Researcher: The target is a self-protective colicin-like immunity protein from Oxalobacteraceae, possibly one domain of it: MSEKLLRFVEEFLATESNAEVFADEFIKRWKKEGASGLALSDNPQLSEVLSSTFCLADMYNPDADRESYELDEHKLRVEIRKLIDGILLRSSA

The starting binder is an antibody Fv: VH: EVQLVESGGGLVQPGGSLRLSCAASGFTLSSHLMHWVRQAPGKGLEWVASILASVSLASYADSVKGRFTISADTSKNTAYLQMNSLRAEDTAVYYCARDDVLGVGGYLVMVVEYWGQGTLVTVSS VL: DIQMTQSPSSLSASVGDRVTITCRASQSNSDSTVAWYQQKPGKAPKLLIYSTSYLLSGVPSRFSGSRSGTDFTLTISSLQPEDFATYYCQQNRKSPVLTFGQGTKVELK

Co-folded model of the target and the binder:
């Protein structure tokens, strides 16, 4: 996965941008950029973060009818923050 | 090579408890979405639970919510399914399974590709 | 609330027959896809086809998948002895839920 895609995630966390727009666009970019060979240059930690973000974005549901296993915007942001903080901790060591 | 090995199945009385293990090798558990899928004798496949081990985010089917707990121990590269308050309808072969990333024209998709051999749980008096 | 309904529930066929199994989604859009699994007695399911029509590496070319409207089809062009098994469709939709059809048993006539 690409460093550009990680910056897209970080921008989402740093702003109040629309979660539905983020989730849809991240999924699209993840699928496309992975296939273009950018994933071959990713280190294992970056790959884990981006693949996990794809799963979280895929669990997101903006509507009130969401199932118990689906995420609202708050939970989506919390879980992505947990991922990003985890990679920063490992990288600083 | 990717391998998943389930263990911990057996005979248990209604209301009892059992813990299943899924030992993973050939990959790092924390990098994947892991599932438990069960199959009652002569019946189809039923999703039970999933865990995104990187953030310990667990999800459950309505039929098991409140009774089953999925977890992962990344130091042992093993996922677990703790089953409490077991009922006769929980009788099944329990498989653990992992998503894979596969190509589709110019794109990647996730699909469940890897399965263990299963472990039998029988809930009977 | 997606349900996957397979038809037929079982069929009898001879070696060399063309076999068609249909999986119908209760709801689908143009982006909906399915995976197809083969399961033999006492064995785990084995992935054959993903994203509706893509064969997994190592799967024989006699297997194919397609879609028409809300119907997804698995076809075996010339049934072989090793193909007697139960087949499941699964809709690849939202993580983490896996939604399977009820299965189609292909038996020797």

How does it sit?

Modeller: Every structure and binding effect here comes from computation rather than measurement. H: and L: mark the heavy and light chains, each numbered sequentially, and target residues have no prefix. CDR-H2 lies against the helical residues S52, C55, L56, K82 and L83. CDR-H3 covers W30 to A35 and reaches F54 and C55. CDR-L3 meets D58, M59 and the loop residues Y60, Y69 and E70.

Researcher: The first candidate is H:L57F in CDR-H2, where the leucine only grazes L56, M59, L71, K75 and E79. Does it reduce affinity?

Modeller: Yes, predicted affinity falls sharply, and no reliable pose emerges. Light contact need not mean spare room: a rigid ring may not fit among those neighbours.

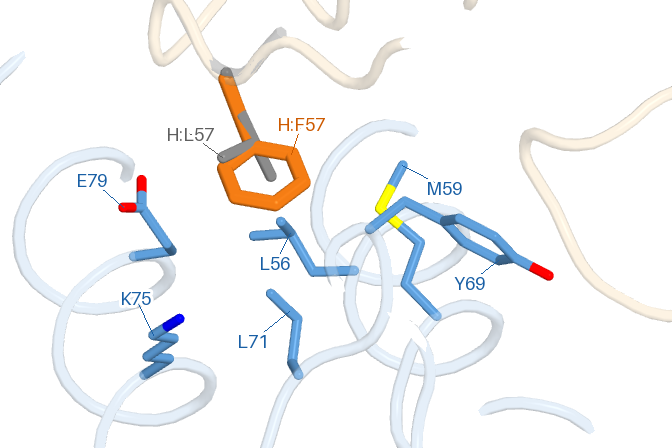
H:L57F near L56, M59 and E79, with the old side chain gray, the new one orange and target residues blue. Throughout, dashed lines are the polar contacts of just the one model drawn; the discussion ignores those that don't recur across predictions.

Researcher: H:S59, also in CDR-H2, brushes Y69. What's the verdict on H:S59V?

Modeller: Unfavourable, with weaker predicted binding. Valine packs against Y69 and H:L57 gains M59, but L:S95 loses a hydrogen bond to D58 and its contact with M59. The added bulk probably disturbs CDR-L3.

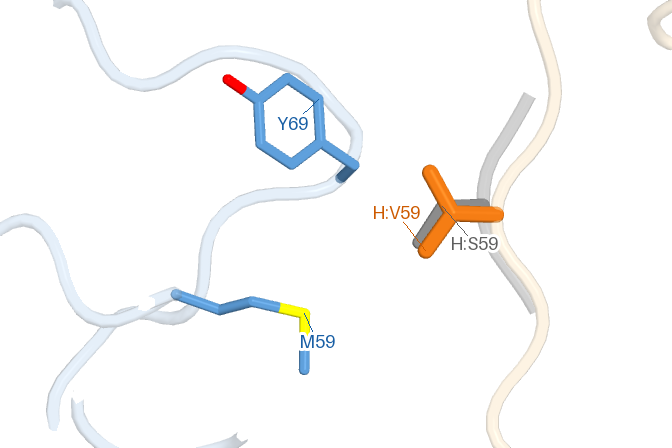
H:S59V beside M59 and Y69.

Researcher: H:V101 in CDR-H3 rests on W30, and L:P96 in CDR-L3 on M59 and Y69. What consequence do H:V101L and L:P96F have together?

Modeller: Modelled binding becomes weaker. Leucine keeps W30 and phenylalanine keeps M59, but Y69 now meets H:S59 instead. Hydrogen bonds from H:K65 to S68 and L:K94 to Y60 disappear. That edge seems to shift, though either mutation could be responsible.

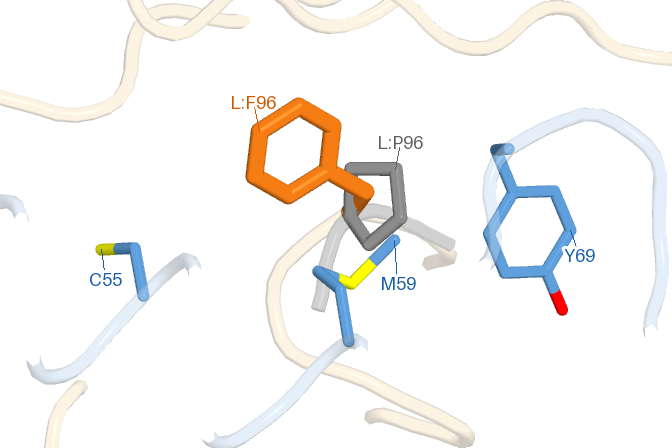
L:P96F with C55, M59 and Y69.

Researcher: L:K94 hydrogen-bonds to the Y60 backbone and forms a salt bridge with E70. If L:K94Y and H:S59L, beside Y69, were the only differences from the parent sequence, would binding remain the same?

Modeller: No, it is predicted to drop steeply, with no dependable pose. Tyrosine cannot supply the positive charge E70 pairs with, and leucine may crowd H:59. Their shares can't be separated.

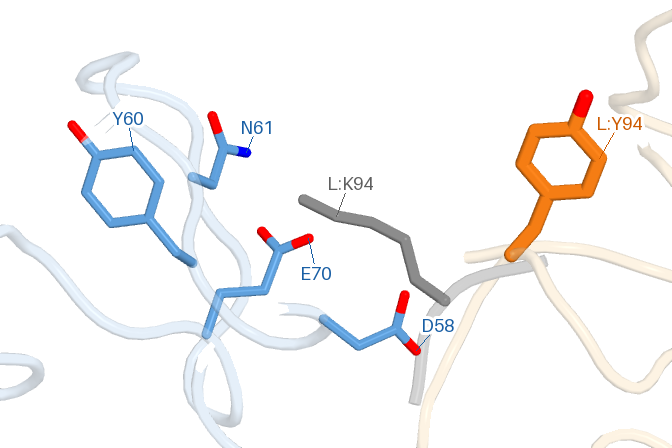
L:K94Y near D58, Y60 and E70.

Researcher: H:L52 in CDR-H2 sits against S52, C55 and L56, while L:S95 hydrogen-bonds to D58 and touches M59. Rate H:L52Y with L:S95N.

Modeller: Very harmful, most likely: the prediction settles on no convincing complex. Tyrosine may be too large against the helix, or asparagine may spoil serine's close fit to D58.

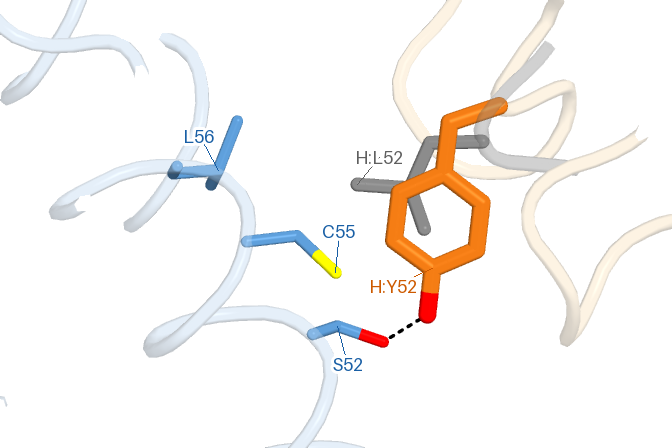
H:L52Y facing S52, C55 and L56.

Researcher: Does H:L52V, at that same helix contact, reduce affinity when paired with H:S59L beside Y69?

Modeller: Yes, computed affinity decreases greatly, and the pose is uncertain. Valine may fall short of the helix, but H:S59L also features in an earlier large loss and could account for this one.

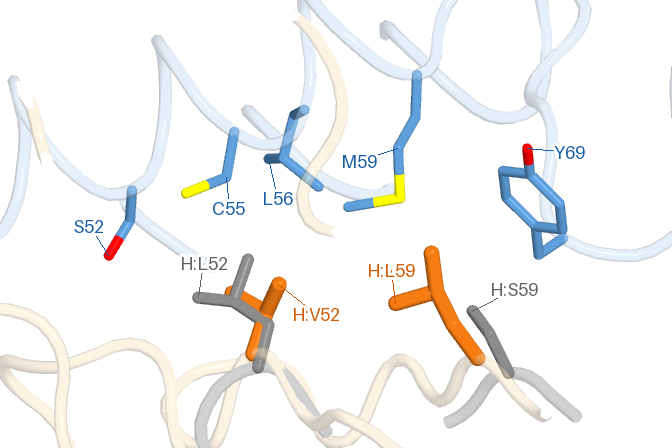
H:L52V and H:S59L with S52, C55, L56 and Y69.

Researcher: H:L29 in CDR-H1 has no steady target contact. H:S54 in CDR-H2 touches E48 and hydrogen-bonds to S52. What's the verdict on H:L29I with H:S54P?

Modeller: Favourable: predicted binding improves, and both enter the parent sequence. Proline gives up the hydrogen bond and leans on L83, while isoleucine stays off the target. H:S31 picks up E48, and H:L108 picks up W30. Proline may stiffen the loop usefully, though isoleucine could help indirectly.

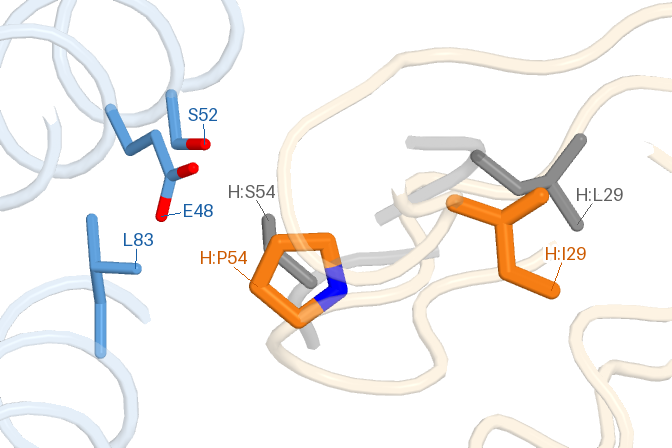
H:S54P and H:L29I, with E48, S52 and L83.

Researcher: H:Y107 in CDR-H3 lies against K31 and K32. What does H:Y107E do to binding?

Modeller: It becomes stronger in the prediction, so this mutation is kept. Glutamate still packs on K31, and H:G105 gains a backbone hydrogen bond with G34. A negative charge plausibly suits the two lysines better than an aromatic ring.

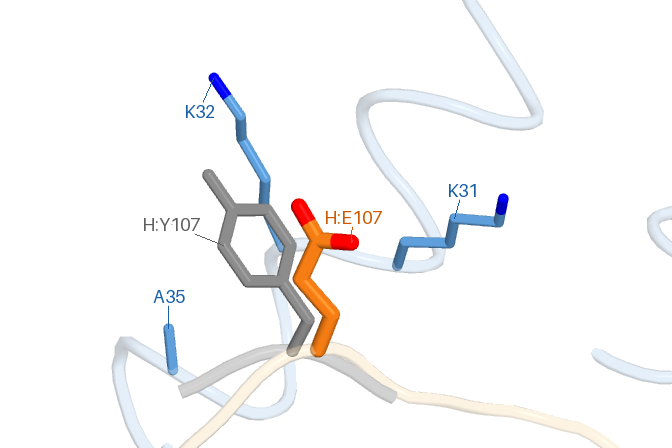
H:Y107E beside K31, K32 and A35.

Researcher: In this parent sequence, H:P54 only lightly touches S52 and L83. With H:P54G alone, would binding remain the same?

Modeller: No, modelled binding decreases greatly. Glycine makes no lasting contact, H:L52 loses C55, and the H:G105 bond to G34 goes, although H:L33 gains C55 and L:K94 gains D58. Since proline touches so little, its value probably lies in holding the loop's shape.

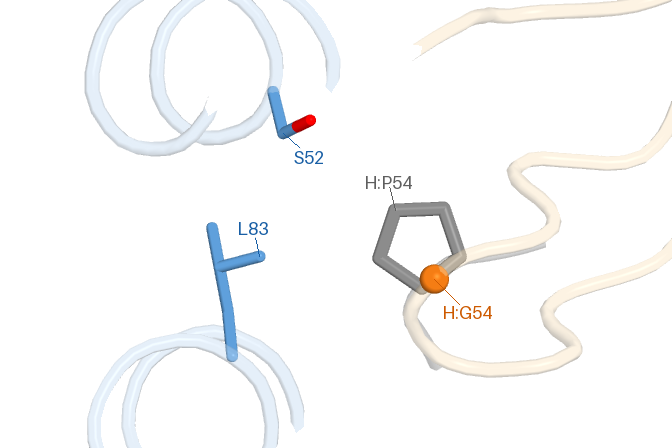
H:P54G near S52 and L83.

Researcher: H:G106 in CDR-H3 makes a backbone hydrogen bond with A35. Rate H:G106S together with H:L52F, at the contact with S52, C55 and L56.

Modeller: Strongly harmful, the prediction suggests, with no trustworthy pose. The ring may crowd the helix, or the loop may need a backbone angle that comes easily only to glycine.

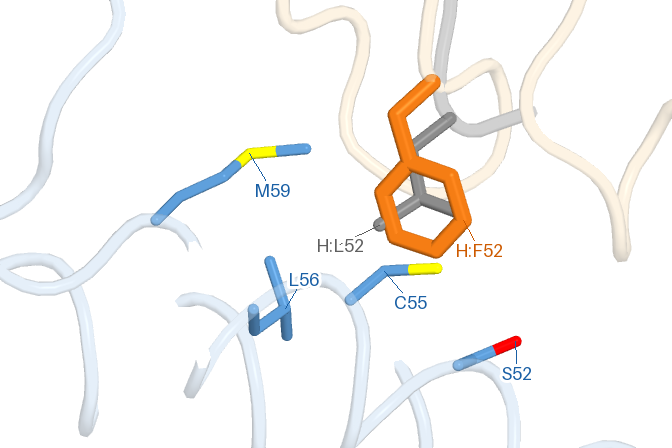
H:L52F against S52, C55, L56 and M59.

Researcher: H:G103 in CDR-H3 skims G34, as H:P54 skims S52 and L83. Does H:P54A with H:G103R reduce affinity?

Modeller: Yes, predicted affinity decreases. Alanine grazes E48, S52 and L83. Arginine packs on A35 and hydrogen-bonds to its backbone, but H:G105 and H:G106 lose their backbone bonds to G34 and A35. Arginine may displace that loop, and alanine may loosen CDR-H2.

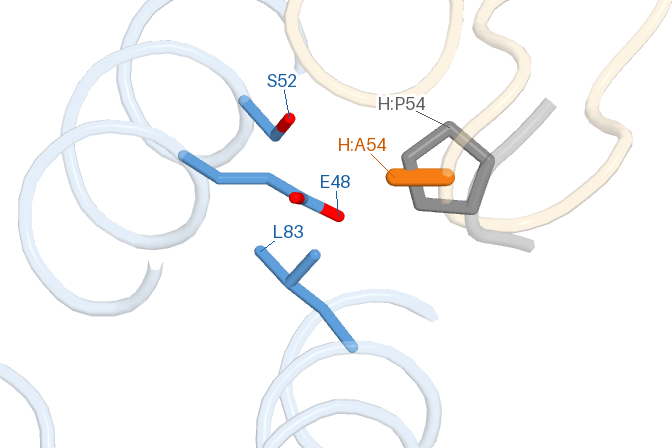
H:P54A with E48, S52 and L83.

Researcher: H:L108 in CDR-H3 nestles against W30, K31 and G34, with a backbone bond to K31. What's the verdict on H:L108W plus H:L52W at the C55 helix?

Modeller: Very unfavourable: expected binding is far weaker, and the binder finds no clear placement. Either tryptophan could overfill a site that accommodates leucine.

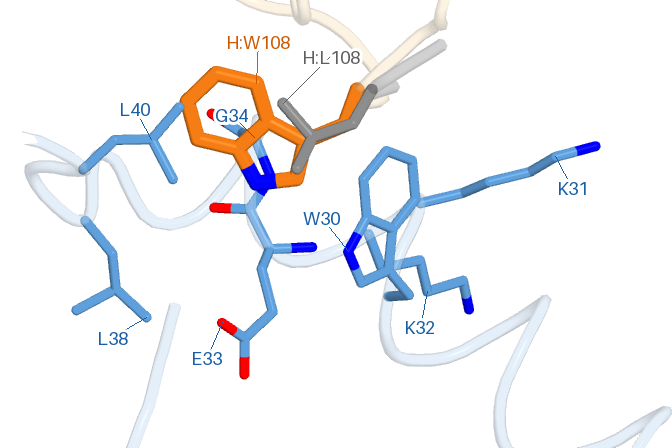
H:L108W among W30, K31, G34 and L40.

Researcher: What consequence does H:V101I have by itself, where valine packs on W30?

Modeller: Computed binding weakens. Isoleucine keeps W30, H:L108 gains A35 and L:K94 gains D58, but the backbone bonds from H:G105 and H:G106 are lost. One extra carbon seems enough to shift the loop, consistent with the earlier candidate carrying leucine here.

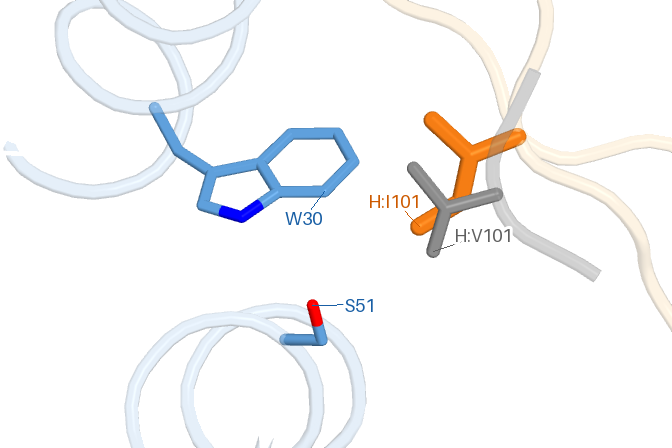
H:V101I next to W30 and S51.

Researcher: Suppose H:L108S replaces the leucine on W30, K31 and G34, and H:L52F the one on S52, C55 and L56. Would binding stay the same?

Modeller: No, it would be far weaker by prediction, without a credible pose. Serine offers little hydrophobic surface to W30, but H:L52F is also in an earlier steep loss, so serine's part is unclear.

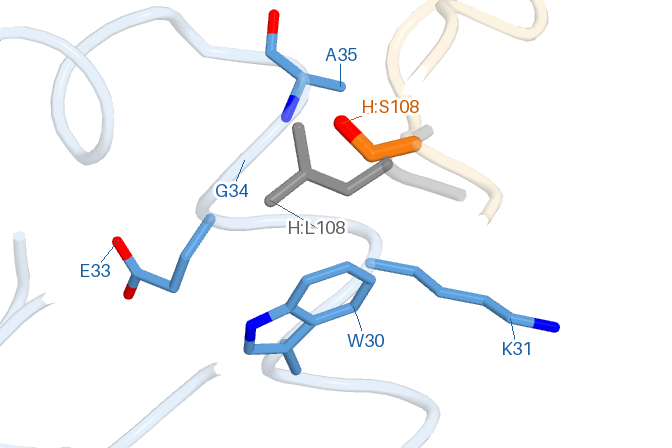
H:L108S near W30, K31 and G34.

Researcher: H:V55 in CDR-H2 contacts K82 and L83, and L:P96 contacts M59 and Y69. Rate H:V55E with L:P96V.

Modeller: Neutral, most likely; predicted binding is about the same, and the parent sequence stands. Glutamate packs on L56, E79 and L83, but sits near E79's like charge and forms no salt bridge with K82. Valine preserves both of proline's contacts. L:K94 gains M59 and Y69 as L:S95 loses M59, so gains and losses may cancel.

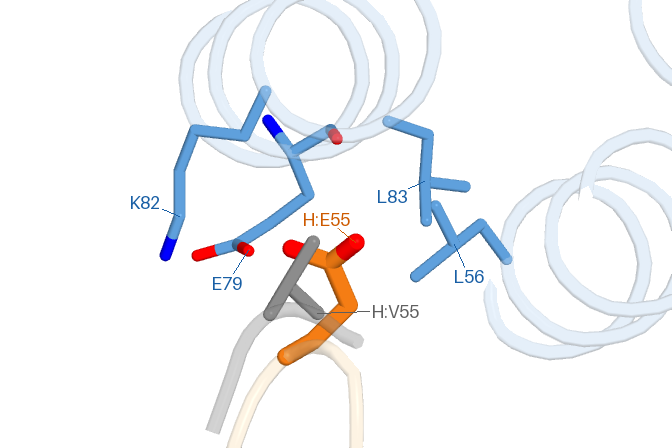
H:V55E with L56, E79, K82 and L83.

Researcher: H:A53 in CDR-H2 makes no steady contact, and H:G103 just reaches G34. Does H:A53V with H:G103E reduce affinity?

Modeller: No, predicted affinity increases, and both are carried forward. Glutamate packs against G37 and L40 and hydrogen-bonds to the A39 backbone. H:L108 adds M1, A39 and L40, while H:G105 loses its bond to G34. Engaging this target loop is a plausible reason, although valine, still off the target, may contribute.

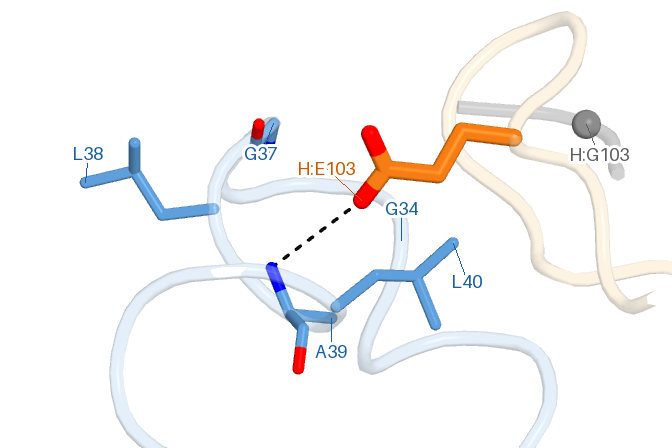
H:G103E beside G37, A39 and L40.

Researcher: H:L108 now touches M1, W30, E33, G34, A39 and L40, and bonds to the K31 backbone. What's the verdict on H:L108Q with L:P96L, at the M59 and Y69 contact?

Modeller: Unfavourable, with weaker modelled binding, so neither is kept. Glutamine holds W30 and K31 and adds a hydrogen bond to the W30 backbone, but loses the other contacts. The new leucine keeps M59 without Y69, and H:V101 loses L40. One polar bond probably can't replace such broad packing, though either mutation may be costly.

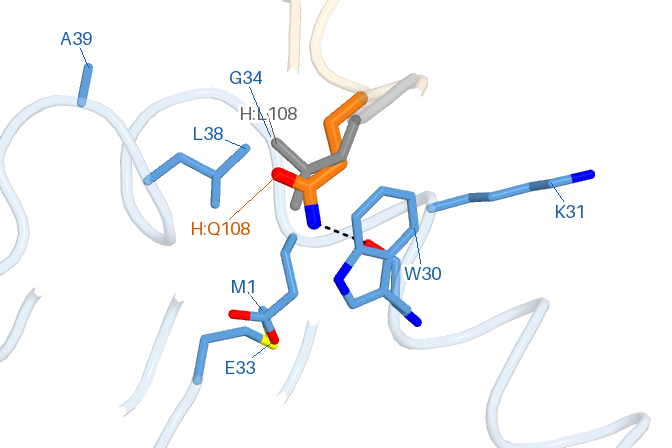
H:L108Q with M1, W30, K31 and A39.

Researcher: Which design comes out best overall?

Modeller: The one carrying H:L29I, H:A53V, H:S54P, H:G103E and H:Y107E: VH: EVQLVESGGGLVQPGGSLRLSCAASGFTISSHLMHWVRQAPGKGLEWVASILVPVSLASYADSVKGRFTISADTSKNTAYLQMNSLRAEDTAVYYCARDDVLEVGGELVMVVEYWGQGTLVTVSS VL: DIQMTQSPSSLSASVGDRVTITCRASQSNSDSTVAWYQQKPGKAPKLLIYSTSYLLSGVPSRFSGSRSGTDFTLTISSLQPEDFATYYCQQNRKSPVLTFGQGTKVELK

It is predicted to bind far better than the start, with a confidently modelled interface in which H:E107 forms a salt bridge with K32 and H:S31 hydrogen-bonds to E48.

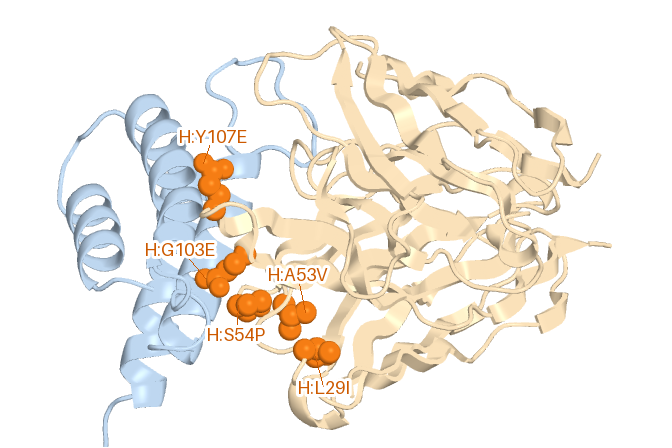
The final complex, with the target pale blue, the binder pale orange and side chains that differ from the start as orange spheres.

Researcher: What does this target want from a binder?

Modeller: The predictions favour closely fitted hydrophobic side chains on its helices: H:V101, H:L108 and H:M110 around W30, and H:L52 against S52, C55 and L56. Every candidate replacing H:L52 or H:L108 fares worse, though always with a second mutation. Proline at H:54 appears to brace CDR-H2.

Around that core, they favour glutamate at H:107 by K31 and K32, and probably at H:103 by the A39 backbone. They also favour retaining the backbone bonds to K31 and A35, L:K94 for E70, L:S95 for D58, and a compact residue at L:96 for M59 and Y69.

They argue against glycine at H:54 and extra bulk at H:57, H:59 or H:101. Here a new contact often comes at the expense of hydrogen bonds elsewhere in the interface.